Substitutions in a nanobody directed against a DUF2513 domain-containing protein

The nanobody covers a patch of strands, loops and adjoining helix on a DUF2513 domain-containing protein from Comamonadaceae, a surface that mixes nonpolar and charged side chains. All structures and binding outcomes described here come from computation, not experiment.

Target sequence, possibly one domain of the protein: MKRDWDTMRSVLLEVESMTREKAFNFEYRAPIASDDPEAIRAVHAFMLEDHGYLKGIRAPTNGDDALLSPELTMAGADLLDSIRSQTVWDKMKEVAKARGVAIGFDSLAGLGKIAIAALLEN

Starting nanobody: EVQLVESGGGLVQPGGSLRLSCAASGFTFSDYDFSWVRQAPGKGLEWIGRIDDDGDTNYNPSLQSLVTISRDNSKNTLYLQMNSLRAEDTATYYCAREGTGPDSRIYWGQGTTVTVSS

This is the structural model for those sequences.
């Protein structure tokens, strides 16, 4: 499954919006080989957890995968702060396309700086 | 009201065995999948394993030789059998009703404490 950064941003926003009680009682779950929208979102949550942007209880199995009780890490909160603004996020995607740079975990900070600088010039 | 109540915890010697129970009420038990999760003192939550509505089990690879999960739908009860217990198995053990595809909500029990000590 190809990474979709709009989905990753949406997952970060979703987790941030939860109260502690709601998050504790919440799971992302994906059956293997499911195309359902909920499963696609869950796989993106797993990618974020794998890279240290979310934490929780990982429950990998042969039949499905899950992240229980998700929370933003400090790194996840910092990442979200850099892409939270739709205006900044849209500009980052524009800059990445124009420069032929793939959006990735290693490139987001640099793209964010360029996007903010470009927006401030107007 | 969905309720899960664990029992069977206590003090056990190293090398011993213990069976924990999770009594469920307020929902159709046979329709749901369940997990066991534990938390050692001062540590994070660790997933032990799960059992689906058909009785198929999946386990944390680091624990799979030590634990067995089962269910008795006629008694609305989930079980965790633990063998060859070690001091590091000292923890509070929780059962959880897993979410479904459309419903992402987990329901947790209050936990039962197992102490493995000489």

Residues are numbered sequentially along each chain, not by an antibody scheme. Initially, the binder's framework residues Leu45, Trp47 and Trp108 cover target Phe24, Ile57, Ala59 to Thr61, and Leu68. CDR2 meets target Thr61, while CDR3 forms backbone hydrogen bonds with target Asn25 and Glu27. Each round modifies, and is compared with, the parent sequence, meaning the best design so far.

In round 1, Asp53Thr/Glu98Leu is predicted to be damaging. Binder position 98, in CDR3, trades a salt bridge with target Arg29 for packing against target Leu68, and binder Asp33 pairs with the arginine instead. Position 53, in CDR2, has no stable contact in either form, and the two effects cannot be separated.

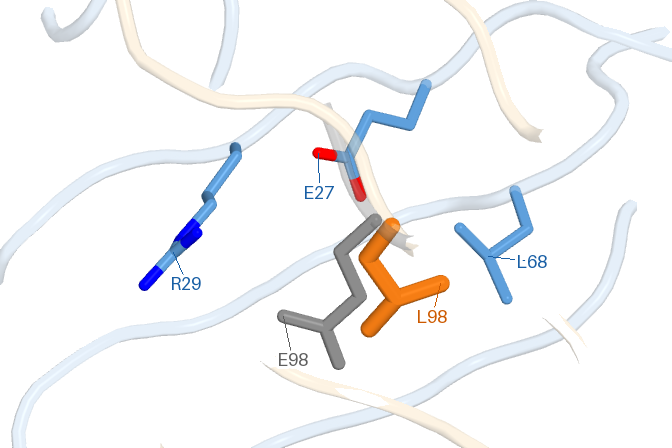
Glu98Leu, with the old side chain in gray, the new one in orange, and target Glu27, Arg29 and Leu68 in blue. The close-ups each come from a single predicted structure, whose polar contacts are dashed; the discussion ignores those that don't recur across predictions.

Round 2, Glu98Leu/Ser104His, is expected to enhance affinity. Binder Leu98 again meets target Leu68. In CDR3, His104 keeps serine's packing against target Phe26 and backbone pairing with target Glu27, while adding hydrogen bonds to the Glu27 backbone and target Glu38. Since Leu98 also featured in the previous loss, the longer reach of histidine's polar ring is the likelier source of the gain. This variant becomes the parent sequence.

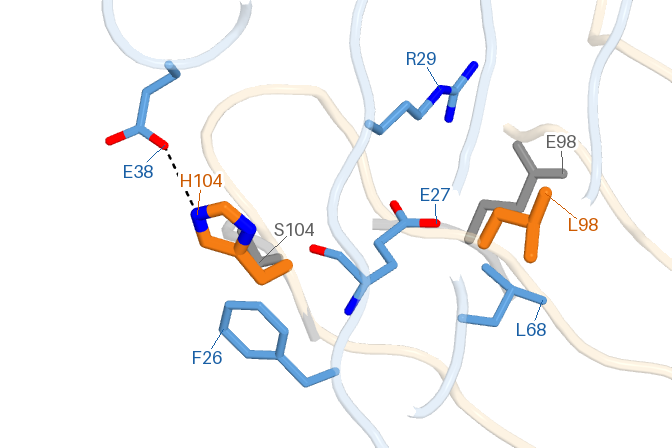
Glu98Leu/Ser104His with target Phe26, Glu27, Arg29, Glu38 and Leu68.

With Ile106Trp in round 3, predicted binding is greatly reduced. This CDR3 isoleucine lies against target Asn25, Phe26, Glu27 and Leu68 and pairs with the Asn25 backbone. The variant cannot be placed reliably on the target, perhaps because an indole is too bulky for that space.

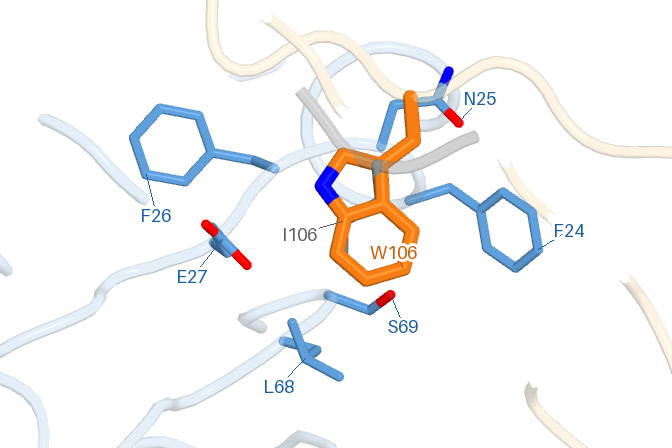
Ile106Trp with target Asn25, Phe26, Glu27 and Leu68.

Round 4 introduces Asp56Asn/His104Ser, which is predicted to bind much worse. Binder position 56, in CDR2, makes no persistent contact before or after. Serine at 104 retains the backbone pairing but forfeits histidine's extra hydrogen bonds to target Glu27 and Glu38, a plausible cause of the decline.

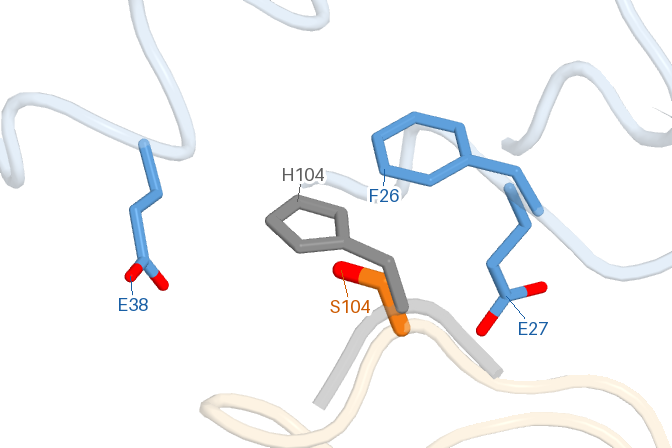
His104Ser with target Phe26, Glu27 and Glu38.

Gly101Tyr, in round 5, leaves predicted binding essentially unchanged. Where the CDR3 glycine has no lasting contact, tyrosine rests against target Pro31, Asp36, Glu38 and Ala39, hydrogen bonding to Asp36 and the Ala39 backbone. The added contacts bring no evident benefit, possibly because burying polar groups has a cost, and glycine stays.

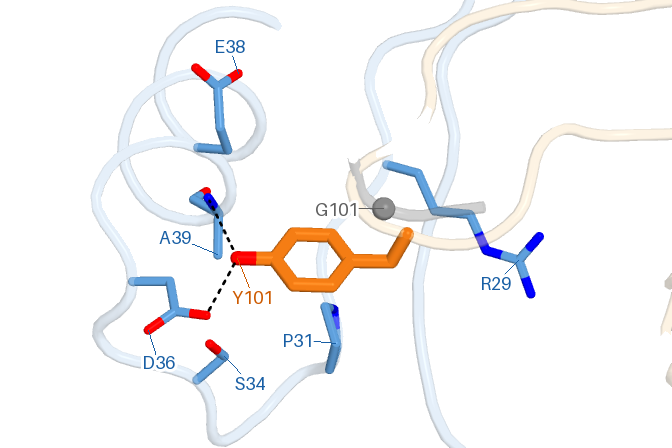
Gly101Tyr with target Pro31, Asp36, Glu38 and Ala39.

In round 6, Ile106Leu is predicted to be tolerated, with no clear gain. Leucine reproduces the backbone bond to target Asn25 and touches the same four target residues, suggesting that aliphatic size matters more here than the position of the branch. The parent sequence keeps isoleucine.

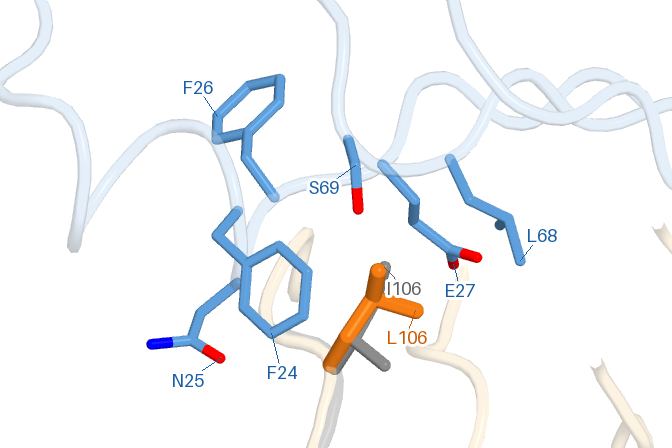
Ile106Leu with target Asn25, Phe26, Glu27 and Leu68.

The round 7 variant, Arg50Thr/Asn58His in CDR2, is expected to be a weaker binder. In the parent sequence, Arg50 forms a salt bridge with target Asp64 and a hydrogen bond to the target Ala59 backbone, despite lying near the positive charge of target Arg29. Threonine keeps only the packing against target Thr61. Binder position 58 meanwhile shifts its backbone partner from target Pro60 to Asn62. Either substitution could be responsible.

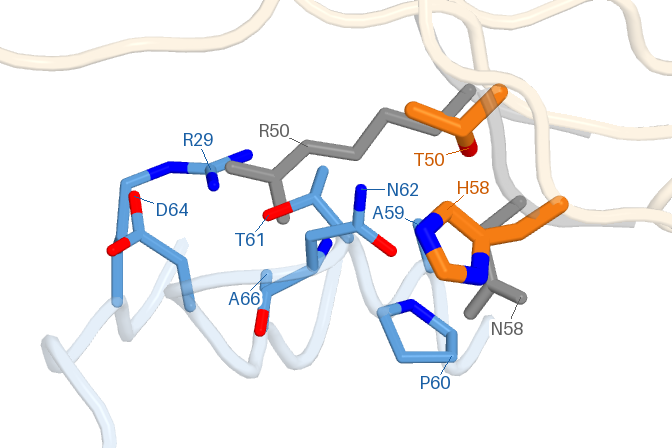
Arg50Thr/Asn58His with target Ala59, Pro60, Thr61, Asn62 and Asp64.

Arg50His/Thr100Pro, in round 8, is expected to reduce affinity. Binder His50 reaches only target Thr61, and proline removes the faint contact of CDR3 position 100 with target Glu27 and Arg29. That arginine also loses its bonds to binder Asp33 and Gly99. Both the shorter side chain at 50 and a proline-constrained loop may contribute.

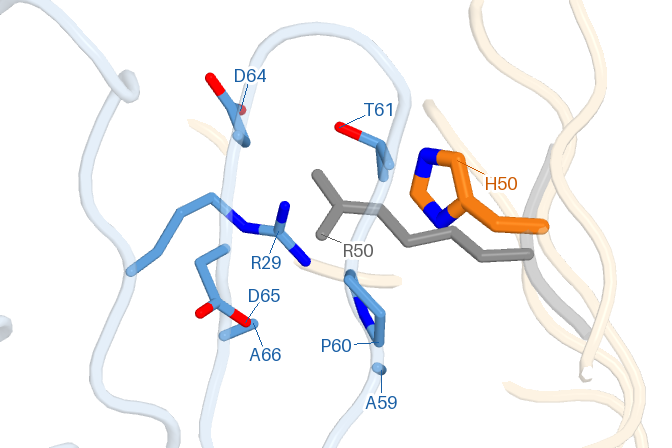
Arg50His with target Arg29, Ala59, Thr61 and Asp64.

Round 9 brings Asp54Ser/Ile106Val, and predicted binding is reduced. Binder position 54, in CDR2, has no stable contact either way. Val106 preserves the backbone bond but no longer reaches target Phe26 or Leu68. Being one carbon smaller than isoleucine or leucine, it probably underfills this nonpolar site.

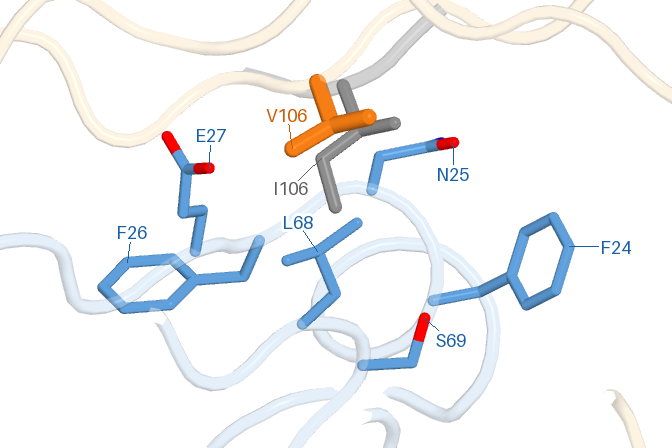
Ile106Val with target Asn25, Phe26, Glu27 and Leu68.

In round 10, Asn58Ala/His104Ser is predicted to be damaging. Binder Ala58 still touches target Thr61 but loses both packing and hydrogen bonding with target Pro60, while Ser104 again lacks histidine's additional bonds. The contacts do not explain why the decline is smaller than in round 4.

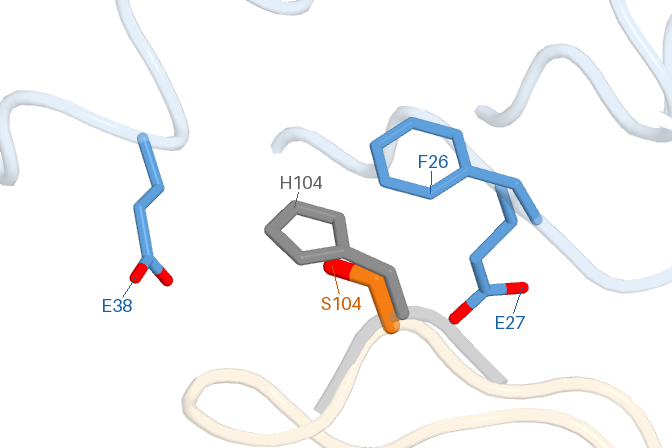
His104Ser beside target Phe26, Glu27 and Glu38.

His104Tyr, in round 11, is predicted to bind far worse. No dependable bound arrangement emerges, so tyrosine's contacts are unknown. An aromatic ring alone appears insufficient, and the larger phenol may not fit where histidine bonds to both target Glu27 and Glu38.

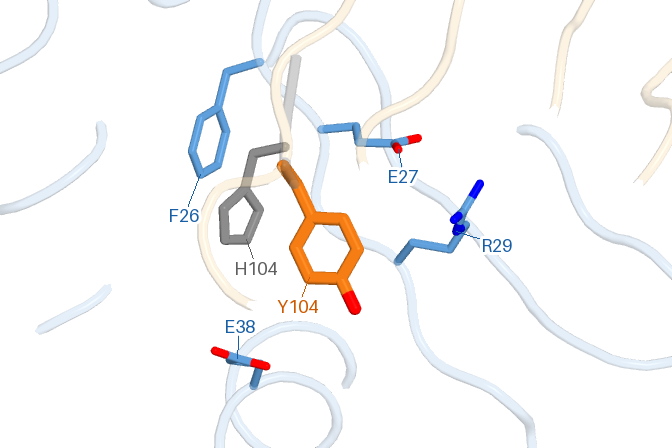
His104Tyr with target Phe26, Glu27, Arg29 and Glu38.

Round 12, Arg50Lys/Thr100Val, is expected to reduce affinity sharply. The modelled complex is too uncertain for contacts to be read. Lysine keeps the charge at binder position 50 but lacks arginine's broad array of hydrogen bond donors, which may be needed to engage target Ala59 and Asp64 together. Valine's share of the effect is unresolved.

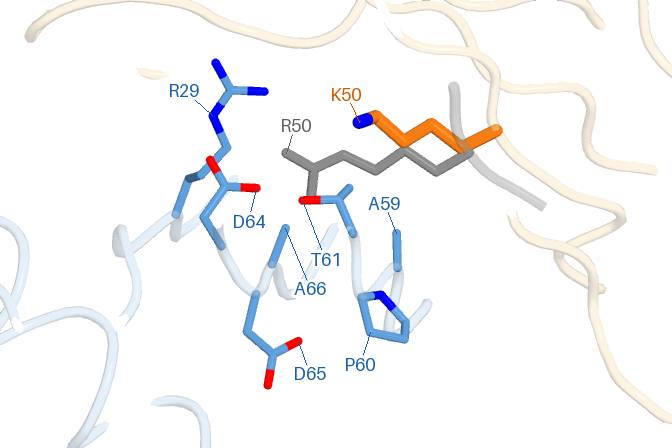
Arg50Lys with target Arg29, Ala59, Thr61 and Asp64.

In round 13, Arg105Thr is predicted to be advantageous. This CDR3 position only grazes target Asn25 with either side chain, so its own contacts offer no explanation. Binder Leu45 gains contact with target Phe24, which may reflect a small change in seating. Thr105 enters the parent sequence.

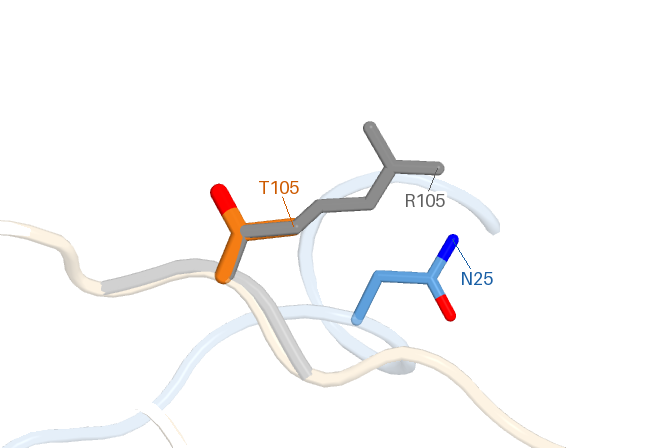
Arg105Thr with target Asn25.

Leu98Lys/Gly99Asn, in round 14, is expected to give a much weaker binder. In the parent sequence, Leu98 lies against target Leu68, and the Gly99 backbone bonds to target Glu27 and Arg29. The variant has no trustworthy placement. Lysine may be repelled by Arg29, and asparagine may crowd a closely approaching backbone, but neither is tested alone.

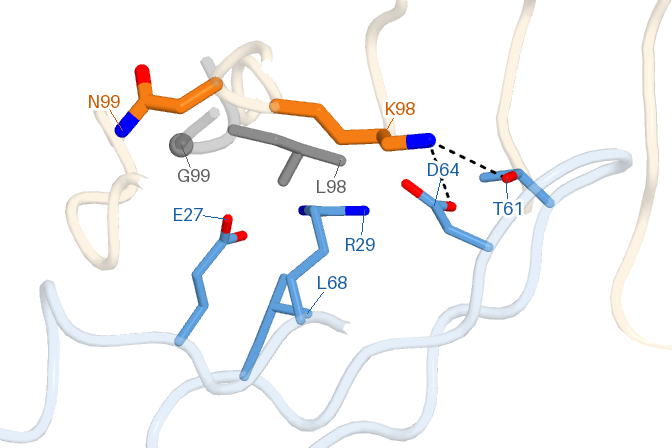
Leu98Lys/Gly99Asn with target Glu27, Arg29, Asp64 and Leu68.

With Pro102Thr in round 15, the nanobody is predicted to bind worse. Neither residue contacts the target consistently, leaving the result without a direct explanation. Proline's rigidity may help hold CDR3 in shape.

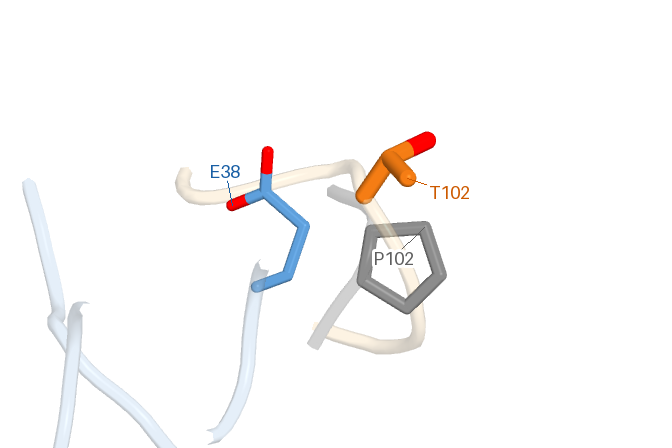
Pro102Thr with target Glu38.

Round 16 introduces Ser35Thr/Asp54Ser, and predicted binding is improved. Binder position 35, in CDR1, exchanges a marginal contact with target Ala59 for one with target Leu68, while position 54 still has no stable partner. Framework Val37 now meets target Ile57. Threonine's extra methyl group may adjust local packing, although neither substitution can be credited individually. Both are carried forward.

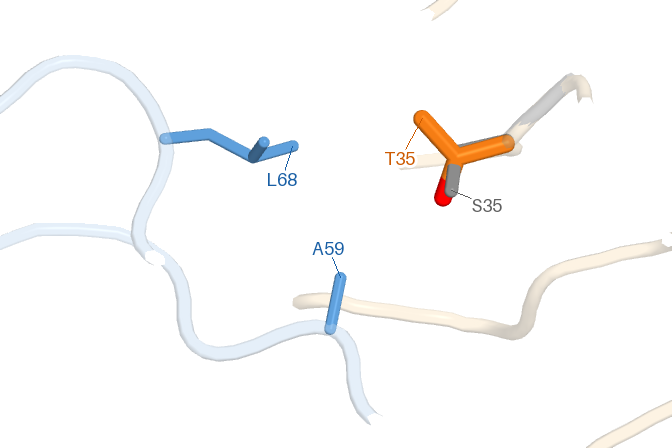
Ser35Thr with target Ala59 and Leu68.

The best design overall carries Ser35Thr/Asp54Ser/Glu98Leu/Ser104His/Arg105Thr. It is predicted to bind far better than the starting nanobody, and its interface is modelled with confidence.

Final nanobody: EVQLVESGGGLVQPGGSLRLSCAASGFTFSDYDFTWVRQAPGKGLEWIGRIDDSGDTNYNPSLQSLVTISRDNSKNTLYLQMNSLRAEDTATYYCARLGTGPDHTIYWGQGTTVTVSS

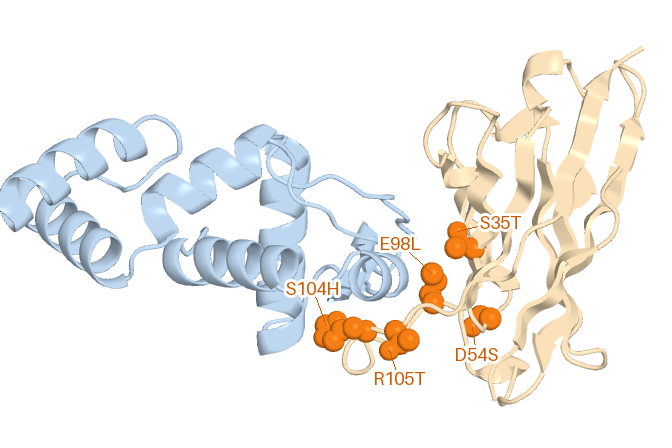
The whole final complex, with the target in pale blue, the binder in pale orange and side chains that differ from the start as orange spheres.

The predictions favor a binder whose CDR3 backbone bonds to target Asn25, Glu27 and Arg29 through positions 99, 104 and 106. Histidine is preferred at 104, where it also reaches target Glu38, and isoleucine or leucine at 106, against target Phe26 and Leu68. Leucine is accommodated at 98 alongside His104, with binder Asp33 pairing with target Arg29. In CDR2, the favored designs retain Arg50 for target Asp64 and Ala59, and Asn58 for the target Pro60 backbone. Nonpolar framework residues Val37, Leu45, Trp47 and Trp108 cover target Phe24, Ile57, Ala59 and Pro60. Binder Pro102, Thr105 and the Thr35/Ser54 pair are also preferred despite little direct contact, whereas extra contacts from tyrosine at 101 earn no clear advantage. The predictions argue against tryptophan at 106 and tyrosine at 104 and, on the less direct evidence of paired substitutions, against valine at 106, serine at 104, replacing Arg50, or combining Lys98 with Asn99.